Sequence changes in a helical minibinder against a nucleotidyltransferase family protein

The target is a nucleotidyltransferase family protein from Gammaproteobacteria, possibly one domain of a longer chain; enzymes of this kind transfer nucleotide groups onto their substrates. Its sequence is: MRVVIAILAAGKAARFGRQKLLETWRGNPVLEHVLTAATEAGSGNVLLVTGDEPFAELAANYSARVVCNPGFENGIGTSIAASADACDGETEALVIVLGDQPLVTAAHLRALVATWDGEEGGIVATSYADTQGPPVLFGSAYFSELASLNDDSGAKRILRAHAERVGTVTFEPAAFDVDTPDDLARLD

The binder is a minibinder of 68 residues, and the starting design reads: SPSLLEQVAELMERFPDELSPYLELIANGEITSEDIREIARHLGVPEEMVSLWVAVRENAIRKARRAQ

Here is the predicted structure of the unmutated complex.
Amino acid sequence: MRVVIAILAAGKAARFGRQKLLETWRGNPVLEHVLTAATEAGSGNVLLVTGDEPFAELAANYSARVVCNPGFENGIGTSIAASADACDGETEALVIVLGDQPLVTAAHLRALVATWDGEEGGIVATSYADTQGPPVLFGSAYFSELASLNDDSGAKRILRAHAERVGTVTFEPAAFDVDTPDDLARLD
Amino acid sequence: SPSLLEQVAELMERFPDELSPYLELIANGEITSEDIREIARHLGVPEEMVSLWVAVRENAIRKARRAQ
Repeated sequence: MRVVIAILAAGKAARFGRQKLLETWRGNPVLEHVLTAATEAGSGNVLLVTGDEPFAELAANYSARVVCNPGFENGIGTSIAASADACDGETEALVIVLGDQPLVTAAHLRALVATWDGEEGGIVATSYADTQGPPVLFGSAYFSELASLNDDSGAKRILRAHAERVGTVTFEPAAFDVDTPDDLARLD
Repeated sequence: SPSLLEQVAELMERFPDELSPYLELIANGEITSEDIREIARHLGVPEEMVSLWVAVRENAIRKARRAQ
């Protein structure tokens, strides 16, 4: 079963608030925690979707394939689209992971895959509190729709449109994303 | 063996009656370091595990309020 894990590391106006993905937590950059989880969960099929910050050393250290998204300023949907476009015809599912979710674990990413029914029309989202979001696994039937995303709505529009197909795995730590330096301080 | 974060993810499921009384304190920003220590002692888990659990829930609540 061929599953690609794509880490979204291209930010809208990436210079806003500095390079948050390079801020350290427990001695490592935020992005490195996500790369570690994705690498340990996958079998070498990790994409790193970048904007104006290339993250070249981190990508090389984790054997992640860099996918440059020149349209990143138009919204996170363009980075999701770049992820889907980078999948080849053998790819059966795509897992979208945000680069600012340092509490995501390899075990959780594996649980998304294990919960997936293996059908190209399946979707498995992470559930936290009363909402759903990334990381999200999409079966290959959605790749054309994902590739058409061009705005800030991201995966939510697809999750709503196909709600009857969405399975879930609860993992509340994934709800934690890094937006400010204070967010990191609260983890210590 | 599960990592610290996997154990944090399971805390509410494992100890719903013990943790439910603190959910309002967390939502109101009233949870204290002493509360964290007492929870950890009562449950027999590391203080770091409880601290992370609180941080995750506080972050989620603050982000939900900012989105409104």

The starting design meets the target through its first and fourth helices. On helix 1, binder Leu5 lies against the target's Leu103 and Thr105, Glu6 hydrogen-bonds to Thr105 and also touches Ala107, and Ala9 rests on Phe171 and Pro173. On helix 4, binder Glu48 forms a salt bridge with the target's Arg26, Val56 covers Glu172 and Pro173, and Asn59 contacts Phe176 and hydrogen-bonds to Asp183. Binder Lys63 reaches an acidic patch on the target, Asp177, Asp179 and Asp183, while binder Arg62 sits close to the target's Arg186, a pairing of like charges. Structures and outcomes alike are computed, not measured: the effect of each mutation is inferred from how favourably a structure prediction model scores the interface.

The first trial mutates glutamate 6 to aspartate, on helix 1. In the parent, the glutamate hydrogen-bonds to the target's Thr105 and packs against Thr105 and Ala107. The variant far outperforms the parent in silico and becomes the new parent. Asp6 keeps the hydrogen bond and the contact with Thr105 but gives up Ala107, and binder Asn59 loses its hydrogen bond to the target's Asp183. The shorter acid probably suits the site better, although the contact list, which shows no gain, does not explain so large an effect.

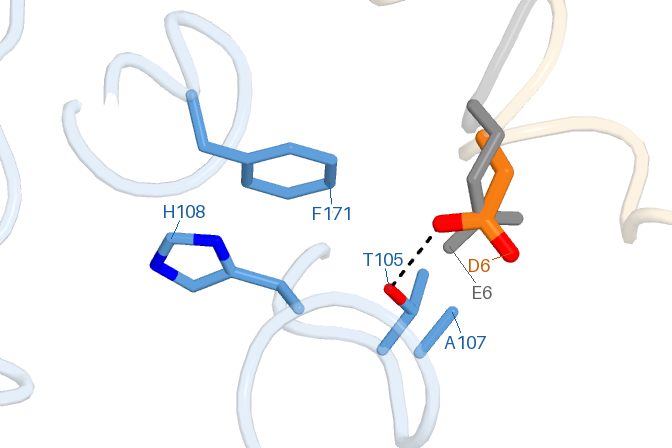
Glutamate 6 to aspartate, with the old side chain in gray, the new one in orange and target residues Thr105, Ala107, His108 and Phe171 in blue. Only one of the repeated predictions is pictured each time, with dashes for its possible hydrogen bonds; the discussion ignores those that don't recur across predictions.

The second trial combines two helix 1 mutations, leucine 5 to asparagine and alanine 9 to glutamate. Leu5 covers the target's Leu103 and Thr105, and Ala9 lies on Phe171 and Pro173. The double mutant ranks far lower, and the parent stays. The model no longer places either new side chain reliably. Both mutations put polar groups where apolar ones met a largely apolar surface, a likely cause, but the trial cannot divide the blame.

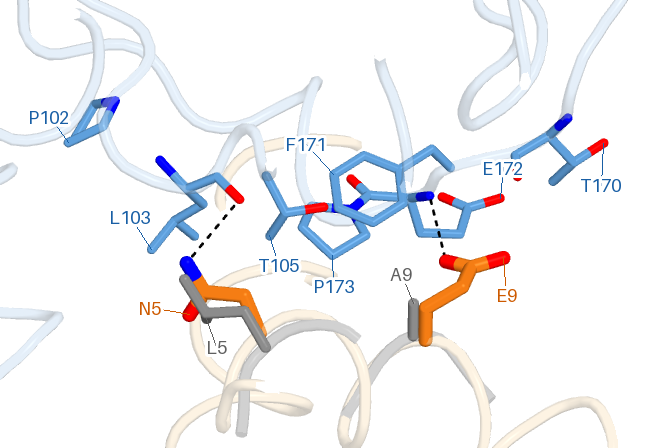
Leucine 5 to asparagine and alanine 9 to glutamate, near target residues Leu103, Thr105, Phe171 and Pro173.

The third trial pairs aspartate 6 to lysine with arginine 62 to tryptophan. Asp6 holds its hydrogen bond to the target's Thr105; Arg62, on helix 4, packs against the target's Arg186 despite the shared positive charge. The pair is predicted to destabilize the complex severely and is not kept. Neither new residue has a dependable position. Lysine reverses the charge at position 6, which may contribute, but the effect of tryptophan cannot be separated from it.

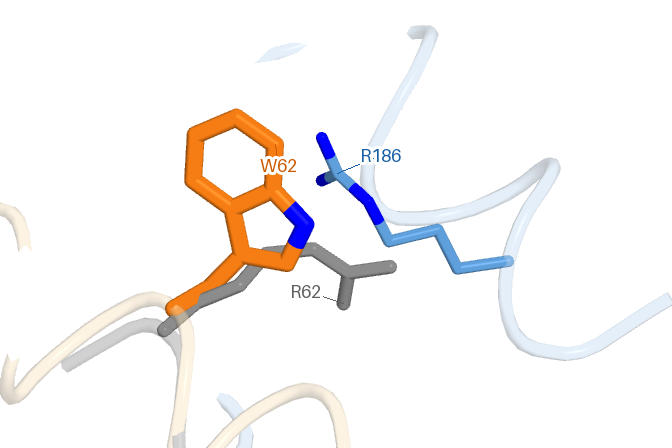
Arginine 62 to tryptophan, laid onto the earlier design's pose, near target residue Arg186.

The fourth trial changes alanine 55 to leucine and lysine 63 to valine, both on helix 4. Ala55 only grazes the target's Phe176, Arg186 and Leu187. The side chain of Lys63 hydrogen-bonds to the backbone of the target's Ala175 and forms a salt bridge with Asp177. By the score the variant is far inferior, and the parent stands. The binder shifts on the target: Leu55 packs against Phe176 and Arg186, and Val63 against Tyr128 and Ala175, while the salt bridge from binder Glu48 to target Arg26 disappears. Valine cannot replace the charge of lysine beside Asp177, a plausible part of the loss, though the trial does not isolate it.

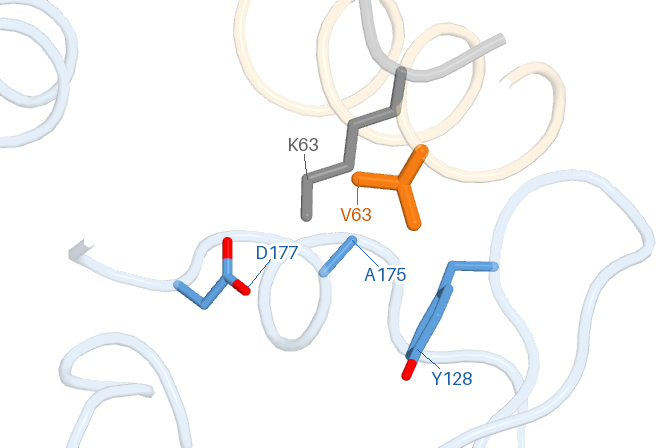
Lysine 63 to valine, near target residues Tyr128, Ala175 and Asp177.

The fifth trial joins leucine 5 to proline, on helix 1, with alanine 55 to isoleucine, on helix 4. As before, Leu5 covers the target's Leu103 and Thr105, and Ala55 has only marginal contact with Phe176, Arg186 and Leu187. This variant outperforms the parent and replaces it. Pro5 retains both of the leucine's contacts, and Ile55 now packs against Phe176 and Arg186. Elsewhere, binder Arg57 pairs with the target's Glu172 and binder Glu58 with Arg186. The larger apolar side chain at 55 may help by filling space, but the two mutations arrive together and neither can claim the gain.

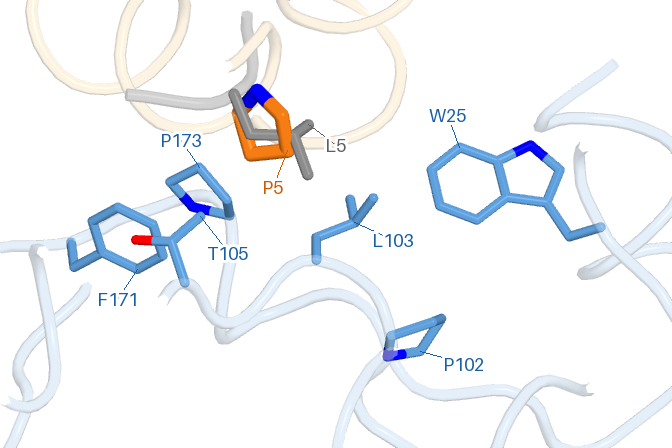
Leucine 5 to proline, near target residues Leu103, Thr105, Phe171 and Pro173.

The sixth trial mutates isoleucine 55 to serine and valine 56 to tryptophan. Ile55 packs against the target's Phe176 and Arg186, and Val56 against Glu172 and Pro173. The double mutant ranks far below the parent, which is retained. Neither new side chain settles into a reliable position. One mutation removes apolar bulk and the other adds a great deal of it, so a poor fit is likely, from either or both.

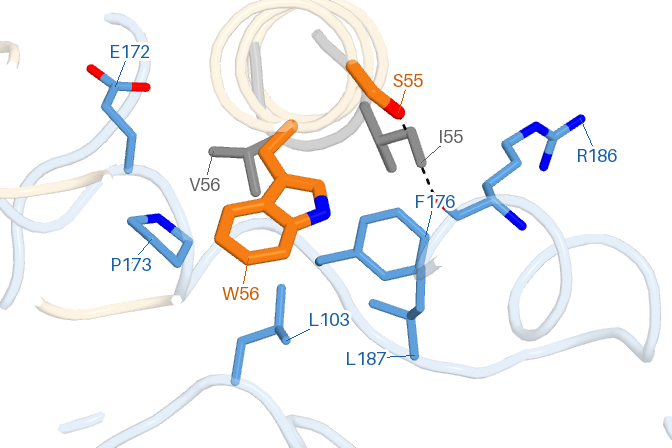
Isoleucine 55 to serine and valine 56 to tryptophan, near target residues Leu103, Glu172, Pro173, Phe176 and Arg186.

The seventh trial changes methionine 49 to valine, on helix 4, where the methionine has no lasting contact with the target. The variant underperforms the parent in silico and is set aside. Val49 makes no steady contact either. Binder Pro5 and Val8 gain contact with the target's Pro173, while binder Lys63 loses its packing on Tyr128 and Ala175. The effect must be indirect, and the contacts do not settle its cause.

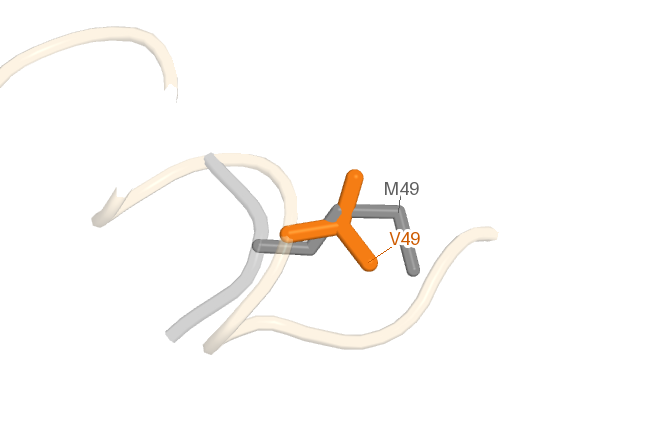
Methionine 49 to valine, a position with no target residue close enough to be drawn.

The eighth trial mutates alanine 60 to glutamine. This helix 4 alanine lightly touches the target's Tyr128, Ala129, Glu172 and Ala175. The mutation is predicted to destabilize the complex strongly, and the parent remains. Gln60 does gain a hydrogen bond to Glu172 and packs against Glu172 and Ala175, but binder Arg57 loses its salt bridge with that same glutamate. A longer side chain probably crowds this close contact.

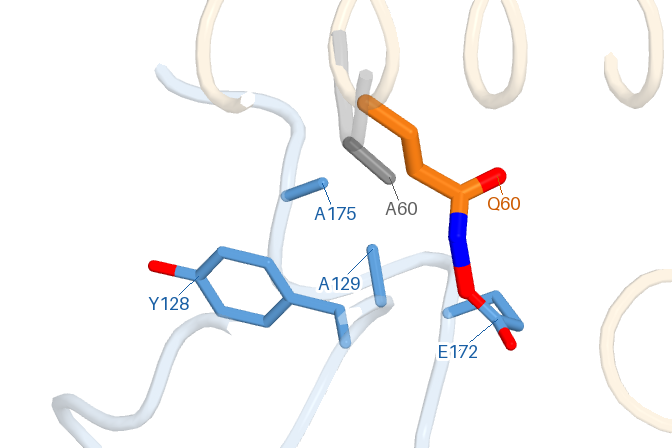
Alanine 60 to glutamine, near target residues Tyr128, Ala129, Glu172 and Ala175.

The ninth trial replaces valine 56 with proline. The valine covers the target's Glu172 and Pro173 from within helix 4. By the score the variant is much inferior and is not carried forward. Pro56 touches Pro173, Ala175 and Phe176 instead, and binder Asn59 and Lys63 lose packing contacts with the target. Proline fits poorly inside a helix, which probably disturbs the surface around it.

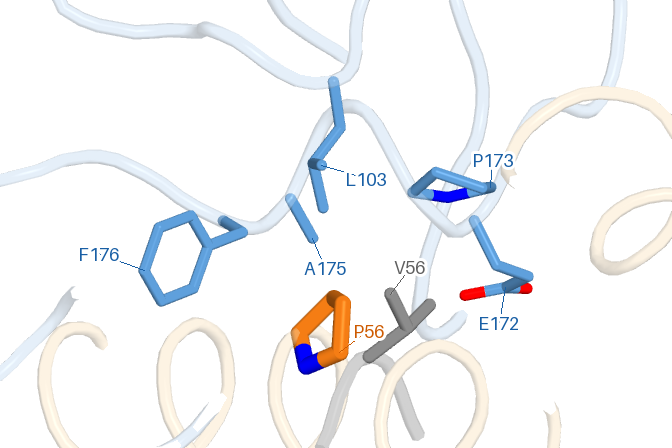
Valine 56 to proline, near target residues Glu172, Pro173, Ala175 and Phe176.

The tenth trial combines aspartate 6 to asparagine with arginine 57 to tyrosine. Asp6 hydrogen-bonds to the target's Thr105, and Arg57 packs against Glu172 and forms a salt bridge with it. The variant ranks lower than the parent, which is kept. Asn6 preserves the contacts of the aspartate, and Tyr57 hydrogen-bonds to Glu172 but cannot form the salt bridge. That lost charge pairing is a reasonable suspect, though the change at position 6 may also matter.

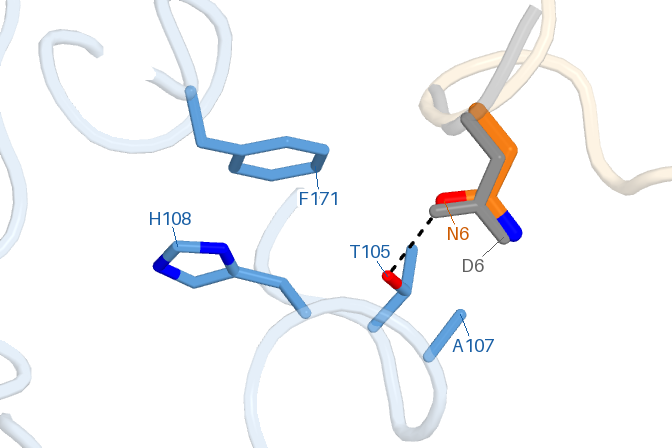
Aspartate 6 to asparagine, near target residues Thr105, Ala107, His108 and Phe171.

The eleventh trial mutates alanine 60 to lysine, at the site that lightly touches the target's Tyr128, Ala129, Glu172 and Ala175. The variant falls far short of the parent in silico and is dropped. Lys60 gains a salt bridge with Glu172 and packs against Ala129, while binder Asn59 loses its contact with Ala175 and Lys63 its contact with Tyr128. As with glutamine, the added length seems to cost more than the new polar contact returns.

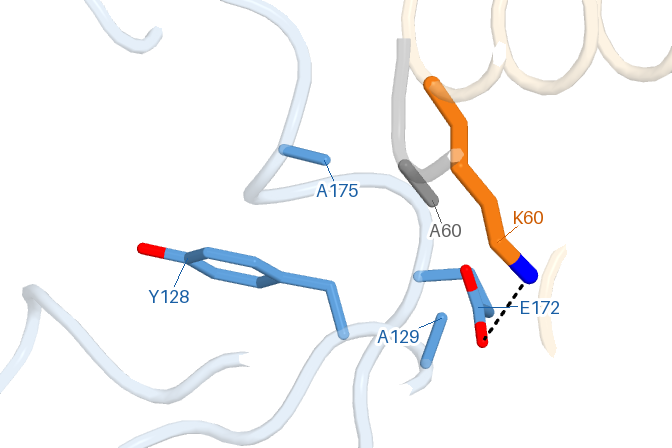
Alanine 60 to lysine, near target residues Tyr128, Ala129, Glu172 and Ala175.

The twelfth trial changes asparagine 59 to alanine, on helix 4, where the asparagine packs against the target's Ala175 and Phe176. The mutation is predicted to stabilize the complex, and the variant becomes the parent. Ala59 keeps both contacts, and binder Ile55 now also reaches the target's Leu187. A small apolar residue probably suits this apolar surface better than a polar amide with no hydrogen bond to the target.

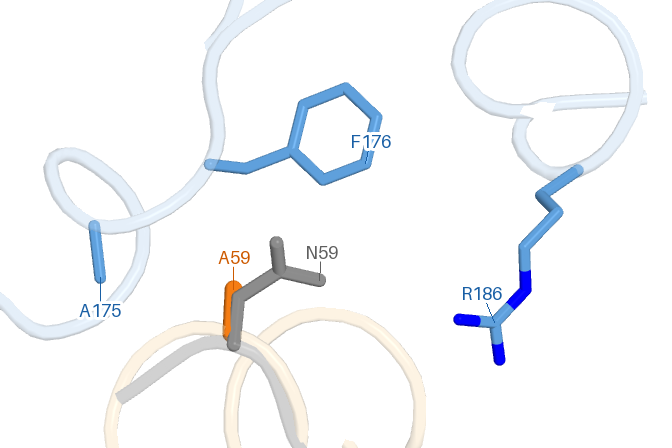
Asparagine 59 to alanine, near target residues Ala175, Phe176 and Arg186.

The thirteenth trial tests valine 56 to proline again, now in the new parent, where the valine still covers the target's Glu172 and Pro173. The variant is far inferior by the score, and the parent holds. Pro56 touches only Phe176, and binder Ala59 loses its contacts with Ala175 and Phe176. Disruption of the helix again offers the simplest explanation.

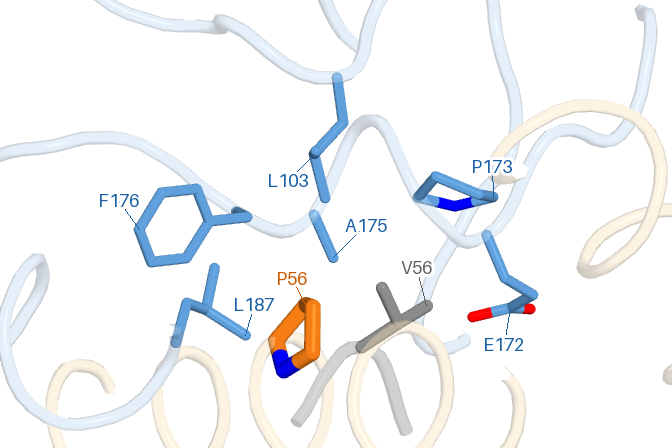
Valine 56 to proline in the later parent, near target residues Glu172, Pro173, Ala175 and Phe176.

The fourteenth trial mutates tryptophan 53 to methionine, on helix 4. The tryptophan has no steady contact with the target. The variant ranks below the parent and is not adopted. Met53 makes no steady contact either, but binder Arg57 loses both its packing and its salt bridge with the target's Glu172, and Ala64 loses Ala129. The smaller, non-aromatic side chain may support helix 4 less well, an indirect effect that the contacts suggest but do not prove.

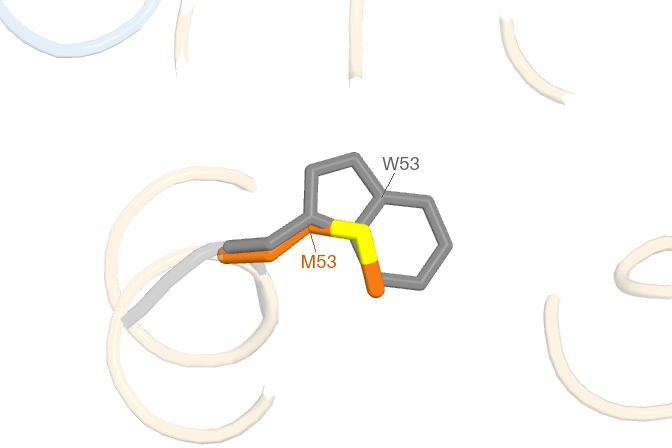
Tryptophan 53 to methionine, a position with no target residue close enough to be drawn.

The fifteenth trial combines isoleucine 55 to arginine with arginine 57 to asparagine. Ile55 packs against the target's Phe176, Arg186 and Leu187, and Arg57 forms its salt bridge with Glu172. The double mutant is inferior to the parent, which stays in place. Arg55 touches only Arg186, and Asn57 hardly meets Glu172. One mutation sets like charges together and the other removes an opposite pair; either could account for the loss.

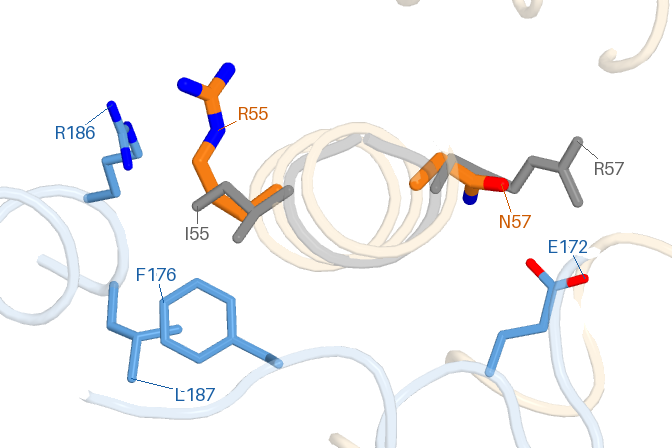
Isoleucine 55 to arginine and arginine 57 to asparagine, near target residues Glu172, Phe176, Arg186 and Leu187.

The sixteenth trial changes valine 56 to tyrosine, where the valine covers the target's Glu172 and Pro173. The variant is predicted to destabilize the complex badly, and the parent is unchanged. Tyr56 keeps both contacts and adds Leu103, yet binder Ile55 loses Leu187. The extra contacts do not explain the drop; the bulk of the aromatic ring may simply be too much here.

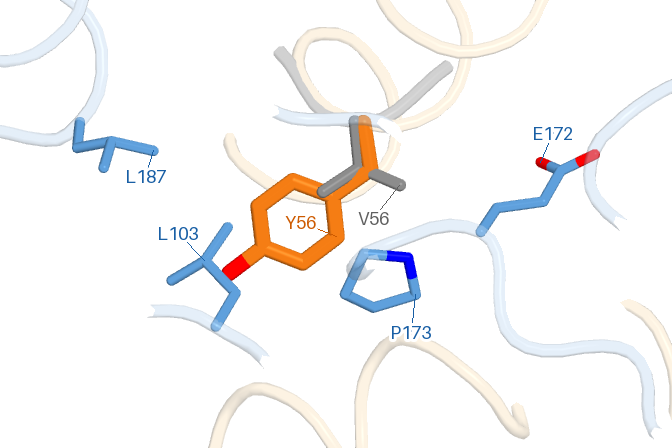
Valine 56 to tyrosine, near target residues Leu103, Glu172, Pro173 and Leu187.

The best design is therefore the parent set by the twelfth trial, which carries Pro5, Asp6, Ile55 and Ala59 and ranks far above the starting design. Its sequence is: SPSLPDQVAELMERFPDELSPYLELIANGEITSEDIREIARHLGVPEEMVSLWVIVREAAIRKARRAQ

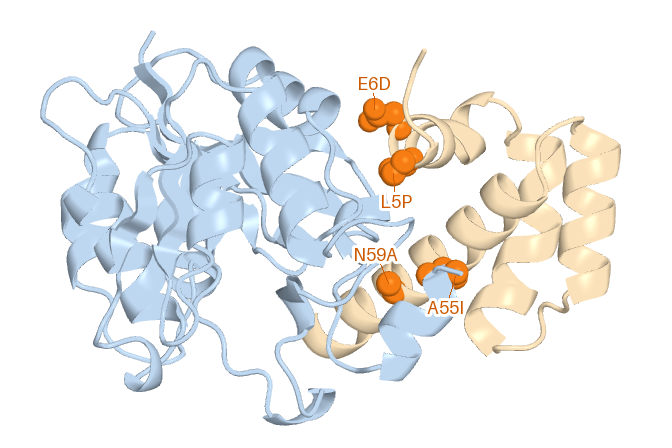
The whole final complex, with the target in pale blue, the binder in pale orange and the side chains that differ from the start as orange spheres.

Taken together, the predictions favor a binder that presents two helices with small or medium apolar side chains at the centre and well-placed charges around them. On helix 1, position 6 favors a short acid beside the target's Thr105: aspartate alone far outranks glutamate, whereas lysine and asparagine appear only in losing pairs. Position 5 accepts proline against Leu103 and Thr105, though its own contribution is unresolved, and Ala9 suits the surface of Phe171 and Pro173.

On helix 4, position 56 calls for valine over Glu172 and Pro173. Proline and tyrosine each fail there alone, and tryptophan fails in a pair. Position 60 should stay alanine, since longer polar side chains lose heavily even when they gain a bond to Glu172. Position 59 prefers alanine to asparagine, and isoleucine at 55 is a sensible apolar choice near Phe176 and Leu187, though never tested alone. Arg57 opposite Glu172 and Lys63 opposite Asp177 look worth keeping, with the caution that their replacements always came with a second mutation. Met49 and Trp53 also merit care, because changing either lowers the predicted ranking without any direct contact being lost. What the predictions advise against is bulk at 56 or 60, proline within helix 4, and, more tentatively, positive charge at 55 near Arg186.